User: The target is the TrbM protein from Gammaproteobacteria.

Target sequence: MKKTLLSTAFLCITASVSVPAQADNACKVVICLFGKMTGTSGGAGCHSAEKQFFSLNAFKKREHFNPAKTFALRQAFLGECIEADPATVSQVLSQFGRIRG

Starting nanobody, numbered sequentially: QVQLVESGGGLVQAGGSLRLSCAASGFTFSIFYMAWYRQAPGKEREWVAAIYSASGSTKYADSVKGRFTISRDNAKNTVYLQMNSLKPEDTAVYYCYVRTLDRYWGQGTQVTVSA

Co-folded model of the target and the binder:
């Protein structure tokens, strides 16, 4: 229900308008984590962006960590950044998408 | 500090061509999405074209598809916009754009297409 509304809003937003604030944060996360992987970035503001990403965690019954659902949450979050190359997003998710934050 | 410097604008007749350049500095050029925007007098700034870093994929606004080509030269830290079959409605200030942790714009270069 809420996921459907978010998906619909995302499609409407991509038609011709500015990217919302949550999508802007997703772009920062992609930049920061890709830089971490490649040793090319470490700019100011990456701490809070990384914290936001790693706060996305999913759990099974009895609060056991669920890596597959965690990956799905993080993938959906980073997918809001239309300025990010999908290849870069895929690499970030491959390295960071399933680890408990 | 991030700097973007556009050049190559000018006055051209309809049907003509121009090539815009954007020299970039102050960031690792090769890993960031780069784009061109334009703004005609009295109108809002609009997206024109973009190029992704890793895939090299390009995207274009419908109004310029088939006429404009964006490219990049990572060795020269430069992004280009080849504009062919120019129309009077392409008249605008053209801006280079990069998104790092923040958004950055160049100062712009004027393109004027006369009938």
């Amino acid at each position: 229900m809420k996921k459907t509304l978010l998906s619909t809003a995302f499609l409407c937003i991509t038609a011709s308008v500015s990217v919302p604030a949550q999508a802007d944060n997703a772009c920062k996360v992609v930049i920061c984590l890709f830089g971490k992987m490649t040793g090319t970035s470490g700019g100011a503001g990456c701490h809070s962006a990384e914290k936001q990403f790693f706060s996305l965690n999913a759990f099974k019954k009895r609060e056991h960590f669920n890596p597959a659902k965690t990956f799905a949450l993080r993938q959906a979050f980073l997918g809001e950044c239309i300025e990010a190359d999908p290849a870069t997003v895929s690499q970030v998710l491959s390295q960071f998408g399933r680890i408990r934050g | 500090q991030v700097q973007l410097v556009e050049s190559g604008g000018g006055l051209v007749q309809a049907g003509g061509s121009l090539r815009l350049s954007c020299a970039a500095s102050g960031f690792t050029f090769s890993i960031f999405y780069m784009a061109w925007y334009r703004q005609a007098p009295g109108k809002e700034r609009e997206w024109v074209a973009a190029i992704y870093s890793a895939s090299g994929s390009t995207k274009y606004a419908d109004s310029v598809k088939g006429r404009f080509t964006i490219s990049r030269d990572n060795a020269k830290n430069t992004v280009y916009l080849q504009m062919n079959s120019l129309k009077p409605e392409d008249t605008a200030v053209y801006y280079c754009y990069v998104r790092t942790l923040d958004r950055y714009w160049g100062q712009g270069t004027q393109v004027t297409v006369s009938a």

Reply: The structures and outcomes that follow are a model's predictions, plausible but not confirmed by measurement.

User: What does A54→S/L101→F do to the binder?

Reply: A54 in CDR2 contacts target D85, and L101 in CDR3 lies against target K28, G43 and C46. The mutant is predicted to bind better and becomes the parent sequence. S54 keeps the backbone hydrogen bond to D85 and adds one to target T88, while F101 covers target K28, C32, G45 and C46. The pose shifts, and binder R103 loses its salt bridge to target D24. The added hydroxyl, the broader ring or both may account for the gain.

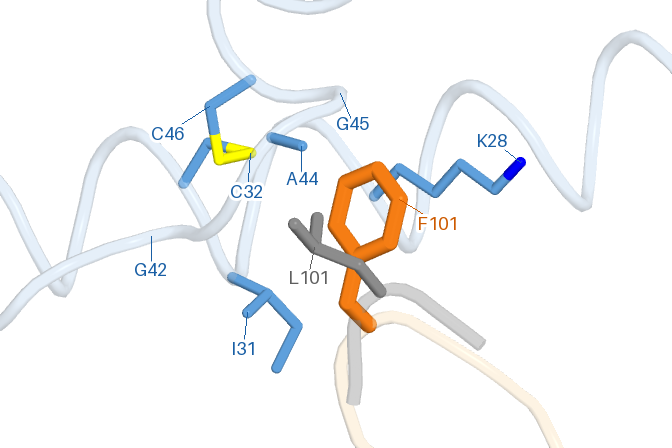
L101→F near target K28, C32 and C46, with the old side chain gray, the new one orange and target residues blue. Only one of the repeated predictions is pictured each time, with dashes for its possible hydrogen bonds; the discussion ignores those that don't recur across predictions.

User: What about Y33→I/Y52→F/F101→I?

Reply: Y33 in CDR1 rests on target E83, Y52 in CDR2 bonds to the target's I82 backbone and lines E83 to D85, and F101 covers the patch around target C32. This mutant scores far below the parent sequence. It cannot be placed reliably on the target, so no contacts explain the result, though removing two aromatic rings may matter.

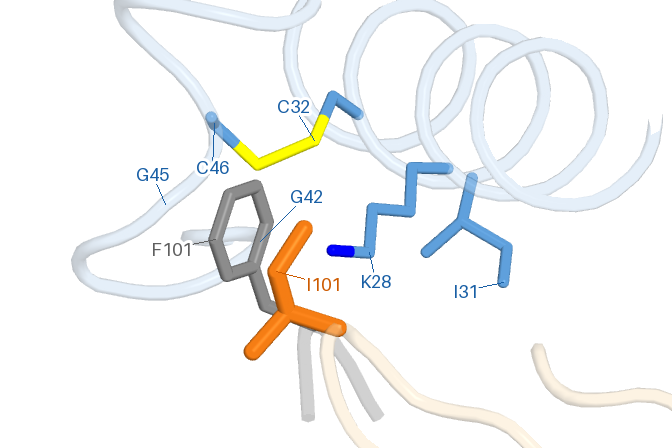
F101→I with target K28, C32 and C46.

User: How does F32→L/Y97→F fare?

Reply: F32 in CDR1 touches target I31, and Y97 in CDR3 hydrogen-bonds to target E83. The pair outperforms the parent sequence in silico and is carried forward. In a shifted pose, L32 reaches target V30, I31, E83 and A84, while F97 stays against E83 without the bond. Binder R103 gains a salt bridge to E83, which may compensate for the missing hydroxyl. Neither substitution can be credited alone.

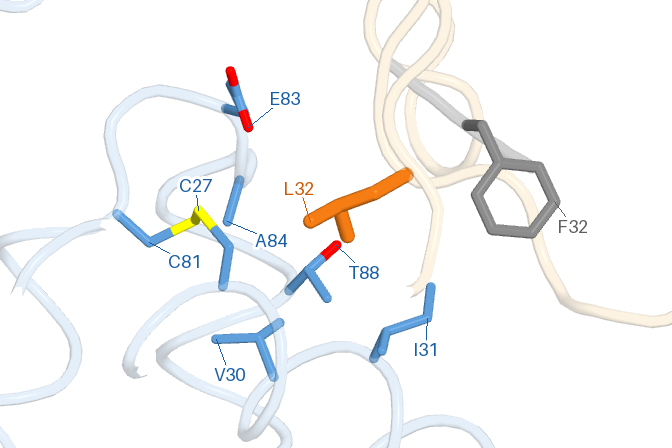
F32→L among target V30, I31, E83 and A84.

User: And Y52→P/S57→N?

Reply: Y52 still bonds to target I82 and lines E83 to D85, while its CDR2 neighbor S57 only grazes D85. The result is a much poorer predicted binder. P52 just brushes target D85 and P86, N57 has no lasting contact, and as the pose moves, binder L32 leaves target V30 and I31. Proline probably cannot supply the aromatic ring's surface and may distort the loop.

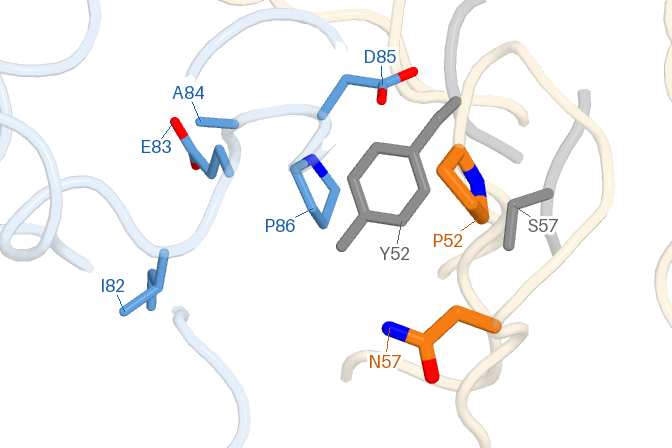
Y52→P/S57→N beside target I82 to P86.

User: What happens with L32→R/Y33→H/F101→W?

Reply: L32 contacts target V30, I31, E83 and A84, Y33 meets E83, and F101 covers target K28, I31, C32, G45 and C46. These substitutions are predicted to destabilize the complex greatly. No dependable binding pose emerges, so it is only a guess that arginine's charge or tryptophan's bulk fits poorly.

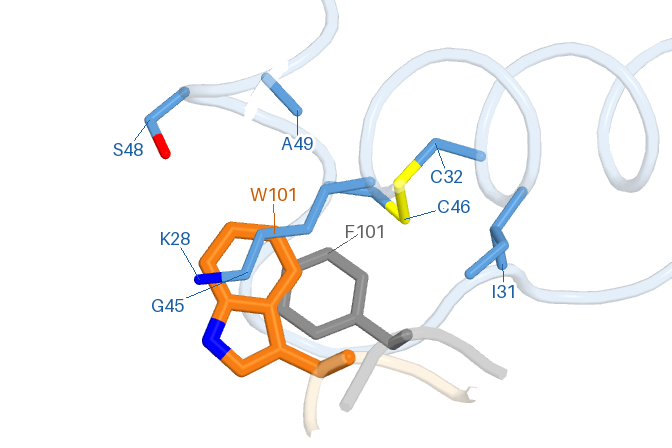
F101→W with target K28, I31, C32 and C46.

User: What comes of F29→Y/L32→F/Y52→F?

Reply: F29 in CDR1 lies over target G42 and G43, L32 sits by target V30 and I31, and Y52 bonds to the target's I82 backbone. The mutant scores above the parent sequence and replaces it. Y29 keeps both glycine contacts, the restored F32 touches target I31, A84 and T88, and F52 still lines E83 to D85. The bond to I82 thus appears dispensable here, though the source of the gain is not isolated.

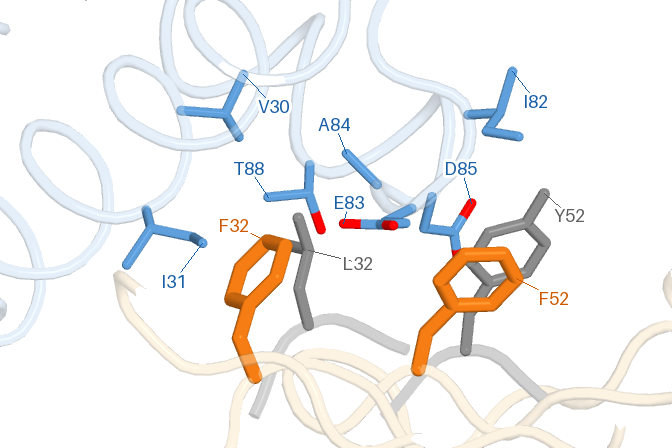
L32→F/Y52→F near target I31, E83, A84, D85 and T88.

User: How about S30→F/F32→W?

Reply: S30 in CDR1 skims target T40, and F32 contacts target I31, A84 and T88. This mutant is predicted to bind worse. F30 finds no stable partner, and W32 touches target I31 and F34 but gives up A84 and T88. The larger ring may not fit where phenylalanine sits.

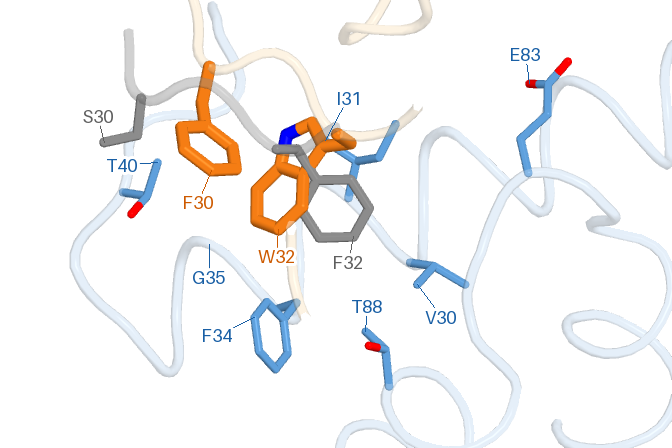
S30→F/F32→W with target I31, F34, T40 and T88.

User: What is the effect of F32→S/F101→D?

Reply: F32 spans target I31, A84 and T88, and F101 spans target K28, C32, G45 and C46. The mutant underperforms by a wide margin in silico. S32 retains only I31, and D101 touches only target G43, with no salt bridge to K28. Small polar side chains probably leave these largely nonpolar surfaces poorly covered.

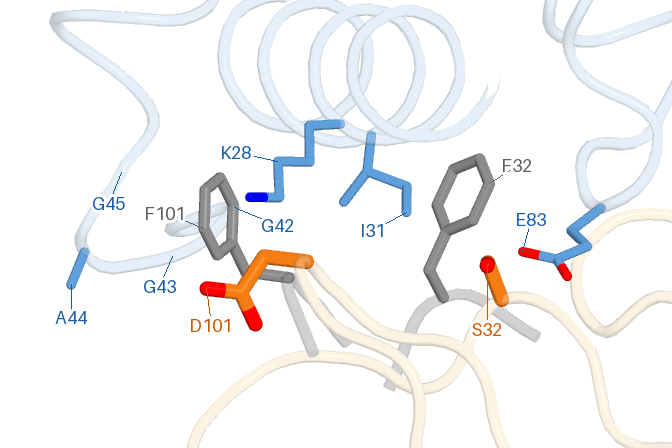
F32→S/F101→D near target K28, I31 and G43.

User: And F32→P/F52→R?

Reply: F32 sits against target I31, A84 and T88, and F52 against target E83 to D85. Predicted binding is much worse. R52 hydrogen-bonds to the target backbone at I82, E83 and A84, but P32 keeps only I31, and binder S54 and S57 lose their bonds to target T88 and D85. The new bonds apparently cannot offset the losses around them.

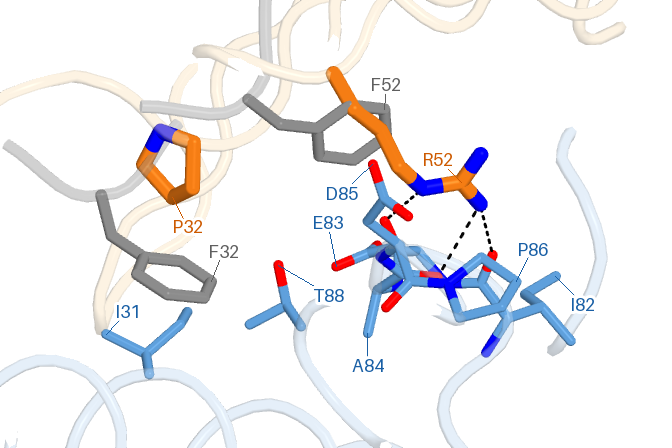
F32→P/F52→R with target I31 and I82 to D85.

User: What does F32→I/R99→N/F101→Y do?

Reply: R99 in CDR3 forms salt bridges with target D24 and E83, while F32 and F101 cover the patches around target I31 and C32. The mutant falls far below the parent sequence in silico. The pose shifts, I32 lacks the contact with target T88, and Y101 bonds to the target's G45 backbone but leaves C46. N99 hydrogen-bonds to E83, yet being neutral it replaces neither salt bridge, a plausible part of the cost.

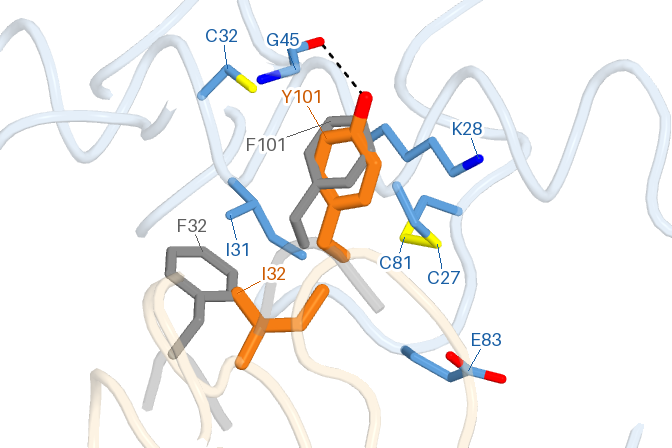
F32→I/F101→Y near target K28, I31, C32 and G45.

User: What about Y33→G/S54→G?

Reply: Y33 leans on target E83, and S54 touches target F34 and bonds to T88. A large destabilization of the complex is predicted. The model settles on no trustworthy arrangement, but glycines remove both side chains and could loosen the two loops.

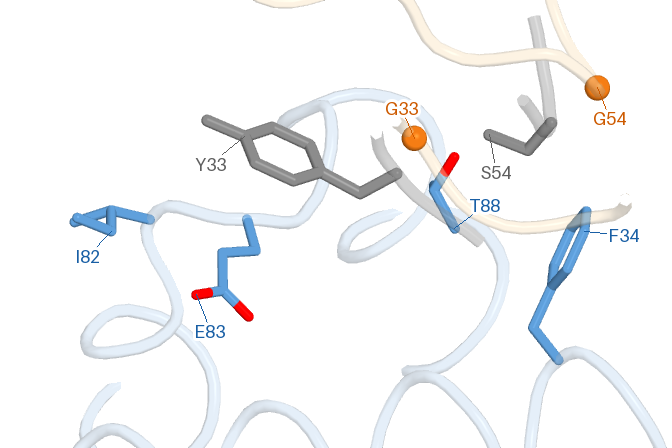
Y33→G/S54→G laid onto the earlier design's pose, with target F34, E83 and T88.

User: How does Y29→H/Y33→S/T100→A compare?

Reply: Y29 covers target G42 and G43, Y33 meets target E83, and T100 in CDR3 hardly reaches target I31. This is a far poorer predicted binder. H29 keeps only G43, S33 trades packing for a bond to the E83 backbone, and A100 stays marginal. Binder R99 also loses its bond to the target's D24 backbone. Reduced aromatic surface in CDR1 may be responsible.

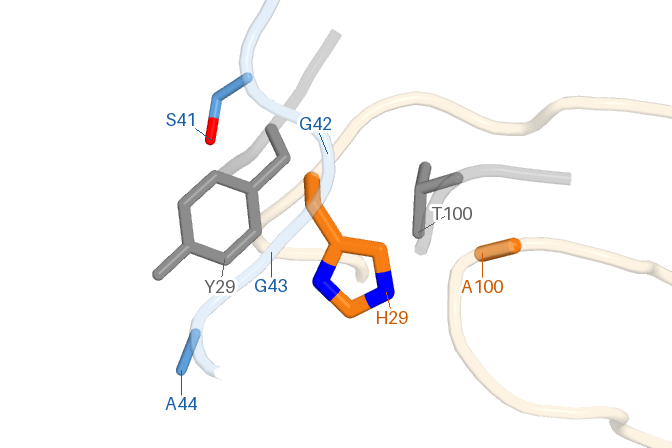
Y29→H/T100→A with target S41 to A44.

User: And Y33→H/F52→H/F97→Y?

Reply: All three parent residues contact target E83, with F52 extending to A84 and D85. The mutant scores far below the parent sequence. H33 makes a backbone bond with E83 and Y97 also bonds to it, but H52 loses it. In the shifted pose, binder I31 gains contacts while Y29, F32 and S54 each lose some. The added hydrogen bonds seem not to repay the disturbed packing.

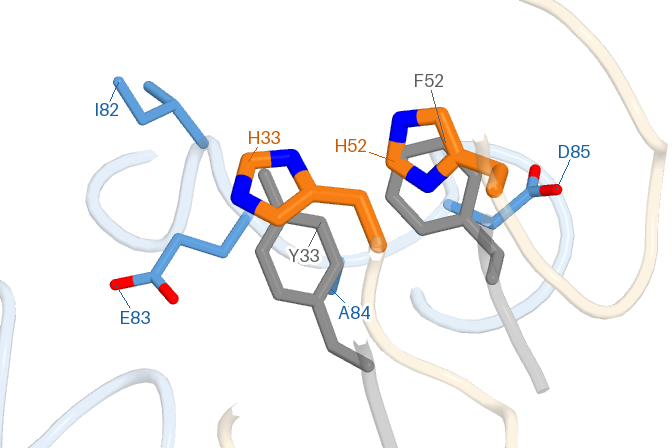
Y33→H/F52→H beside target I82 to D85.

User: What happens with Y29→T/Y33→H?

Reply: Y29 lies across target G42 and G43, and Y33 against target E83. The pair is predicted to bind much worse. T29 only grazes target S41 and G43, H33 still touches E83, and binder R99 loses its bond to the target's D24 backbone. Threonine is probably too short to cover the glycines, though histidine may share the blame.

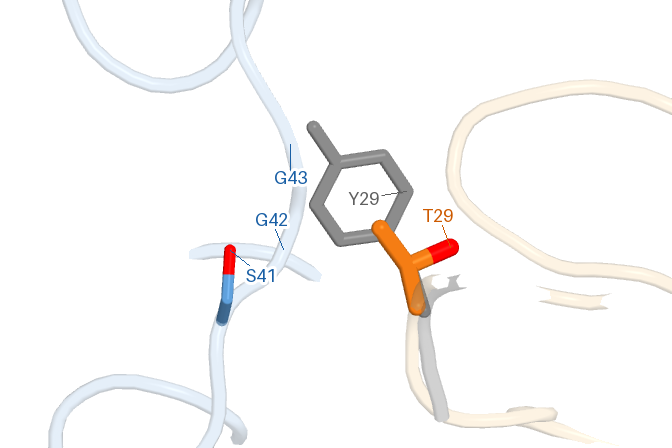
Y29→T near target S41 to G43, with the old binder laid onto the new pose.

User: What comes of Y29→F/F101→I?

Reply: Y29 contacts target G42 and G43, and F101 contacts target K28, C32, G45 and C46. In silico, the mutant underperforms heavily. F29 has no persistent contact, I101 keeps only K28, and binder F32 and F52 lose contacts too. Since F29 reaches the glycines in earlier parent sequences, the missing ring at 101 is the likelier cause.

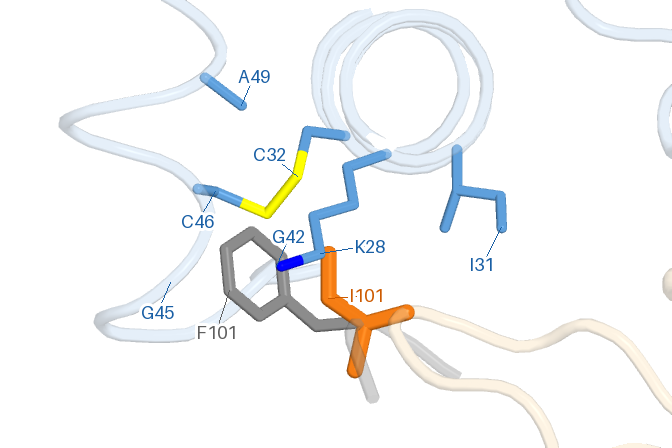
F101→I beside target K28, C32, G45 and C46.

User: How about F97→S/T100→F?

Reply: F97 rests against target E83, and T100 lightly brushes target I31. These substitutions are predicted to destabilize the complex considerably. S97 no longer holds any target residue, and F100 remains peripheral. The ring at 97 may help enclose E83, although an unfavorable effect of F100 on the loop cannot be excluded.

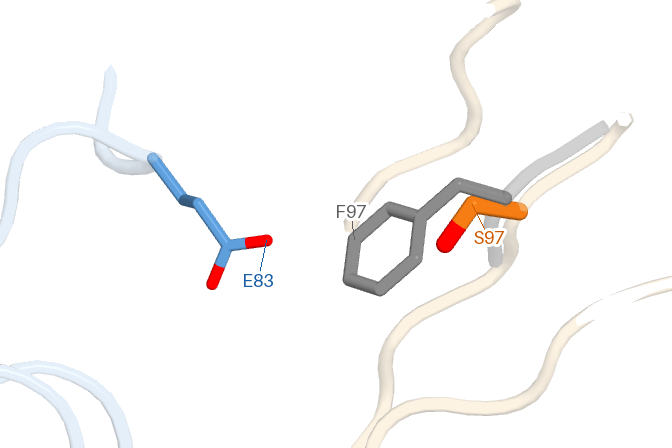
F97→S next to target E83.

User: What does Y33→G/F52→M/R103→T do?

Reply: Y33 and F52 both touch target E83, and R103 in CDR3 forms a salt bridge with it. The mutant is a much poorer predicted binder. Its placement is too uncertain to read contacts from, but removing two rings and a charge plausibly dismantles the site for E83.

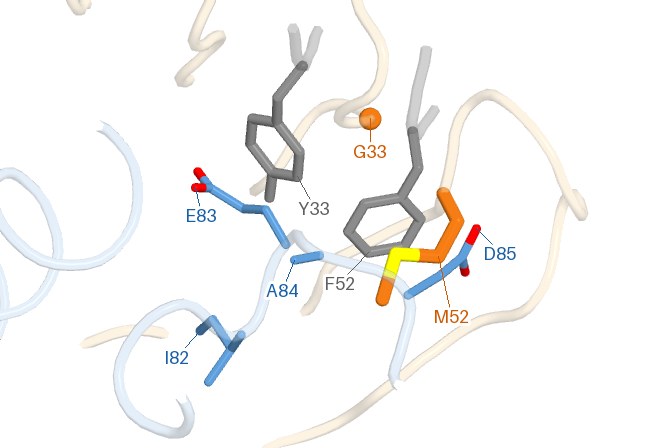
Y33→G/F52→M with target I82 to D85.

User: Which design is best overall?

Reply: It is the parent sequence carrying F29→Y/Y52→F/A54→S/Y97→F/L101→F, with position 32 back at phenylalanine. It is predicted to bind far better than the starting nanobody, and its interface is modelled with confidence.

Final sequence: QVQLVESGGGLVQAGGSLRLSCAASGFTYSIFYMAWYRQAPGKEREWVAAIFSSSGSTKYADSVKGRFTISRDNAKNTVYLQMNSLKPEDTAVYYCFVRTFDRYWGQGTQVTVSA

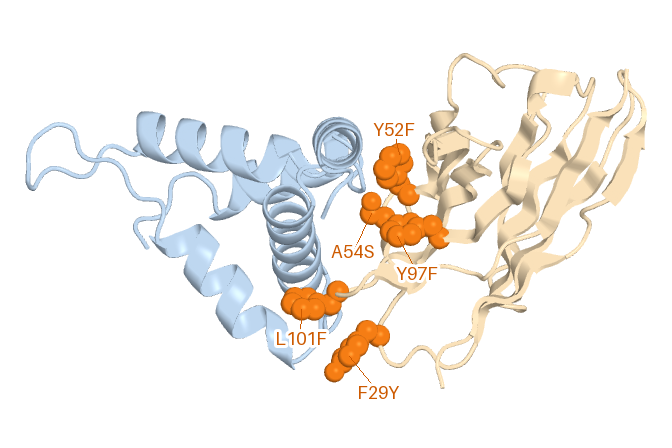
The final complex, with the target pale blue, the binder pale orange and side chains that differ from the start as orange spheres.

User: What does this target want from a binder?

Reply: The predictions favor aromatic rings and positive charge around target E83. Binder Y33, F52 and F97 lie against it, R99 and R103 form salt bridges with it, and R99 also bridges to target D24. Positions 52 and 97 appear not to need a tyrosine hydroxyl.

They also favor rings on the neighboring surfaces: Y29 over target G42 and G43, F32 against target I31, A84 and T88, and F101 across target K28, C32, G45 and C46. Leucine seems workable at 32 as well. In CDR2, small hydroxyl side chains suit the polar partners, with S54 bonding to target T88, and S55 and S57 to target D85.

Every mutant combines substitutions, so individual preferences remain inferences. Still, the predictions argue against replacing Y33, removing the rings at 29, 52, 97 or 101, neutralizing R99 or R103, or putting tryptophan, proline or a polar residue at 32. They favor keeping broad packing over trading it for extra hydrogen bonds.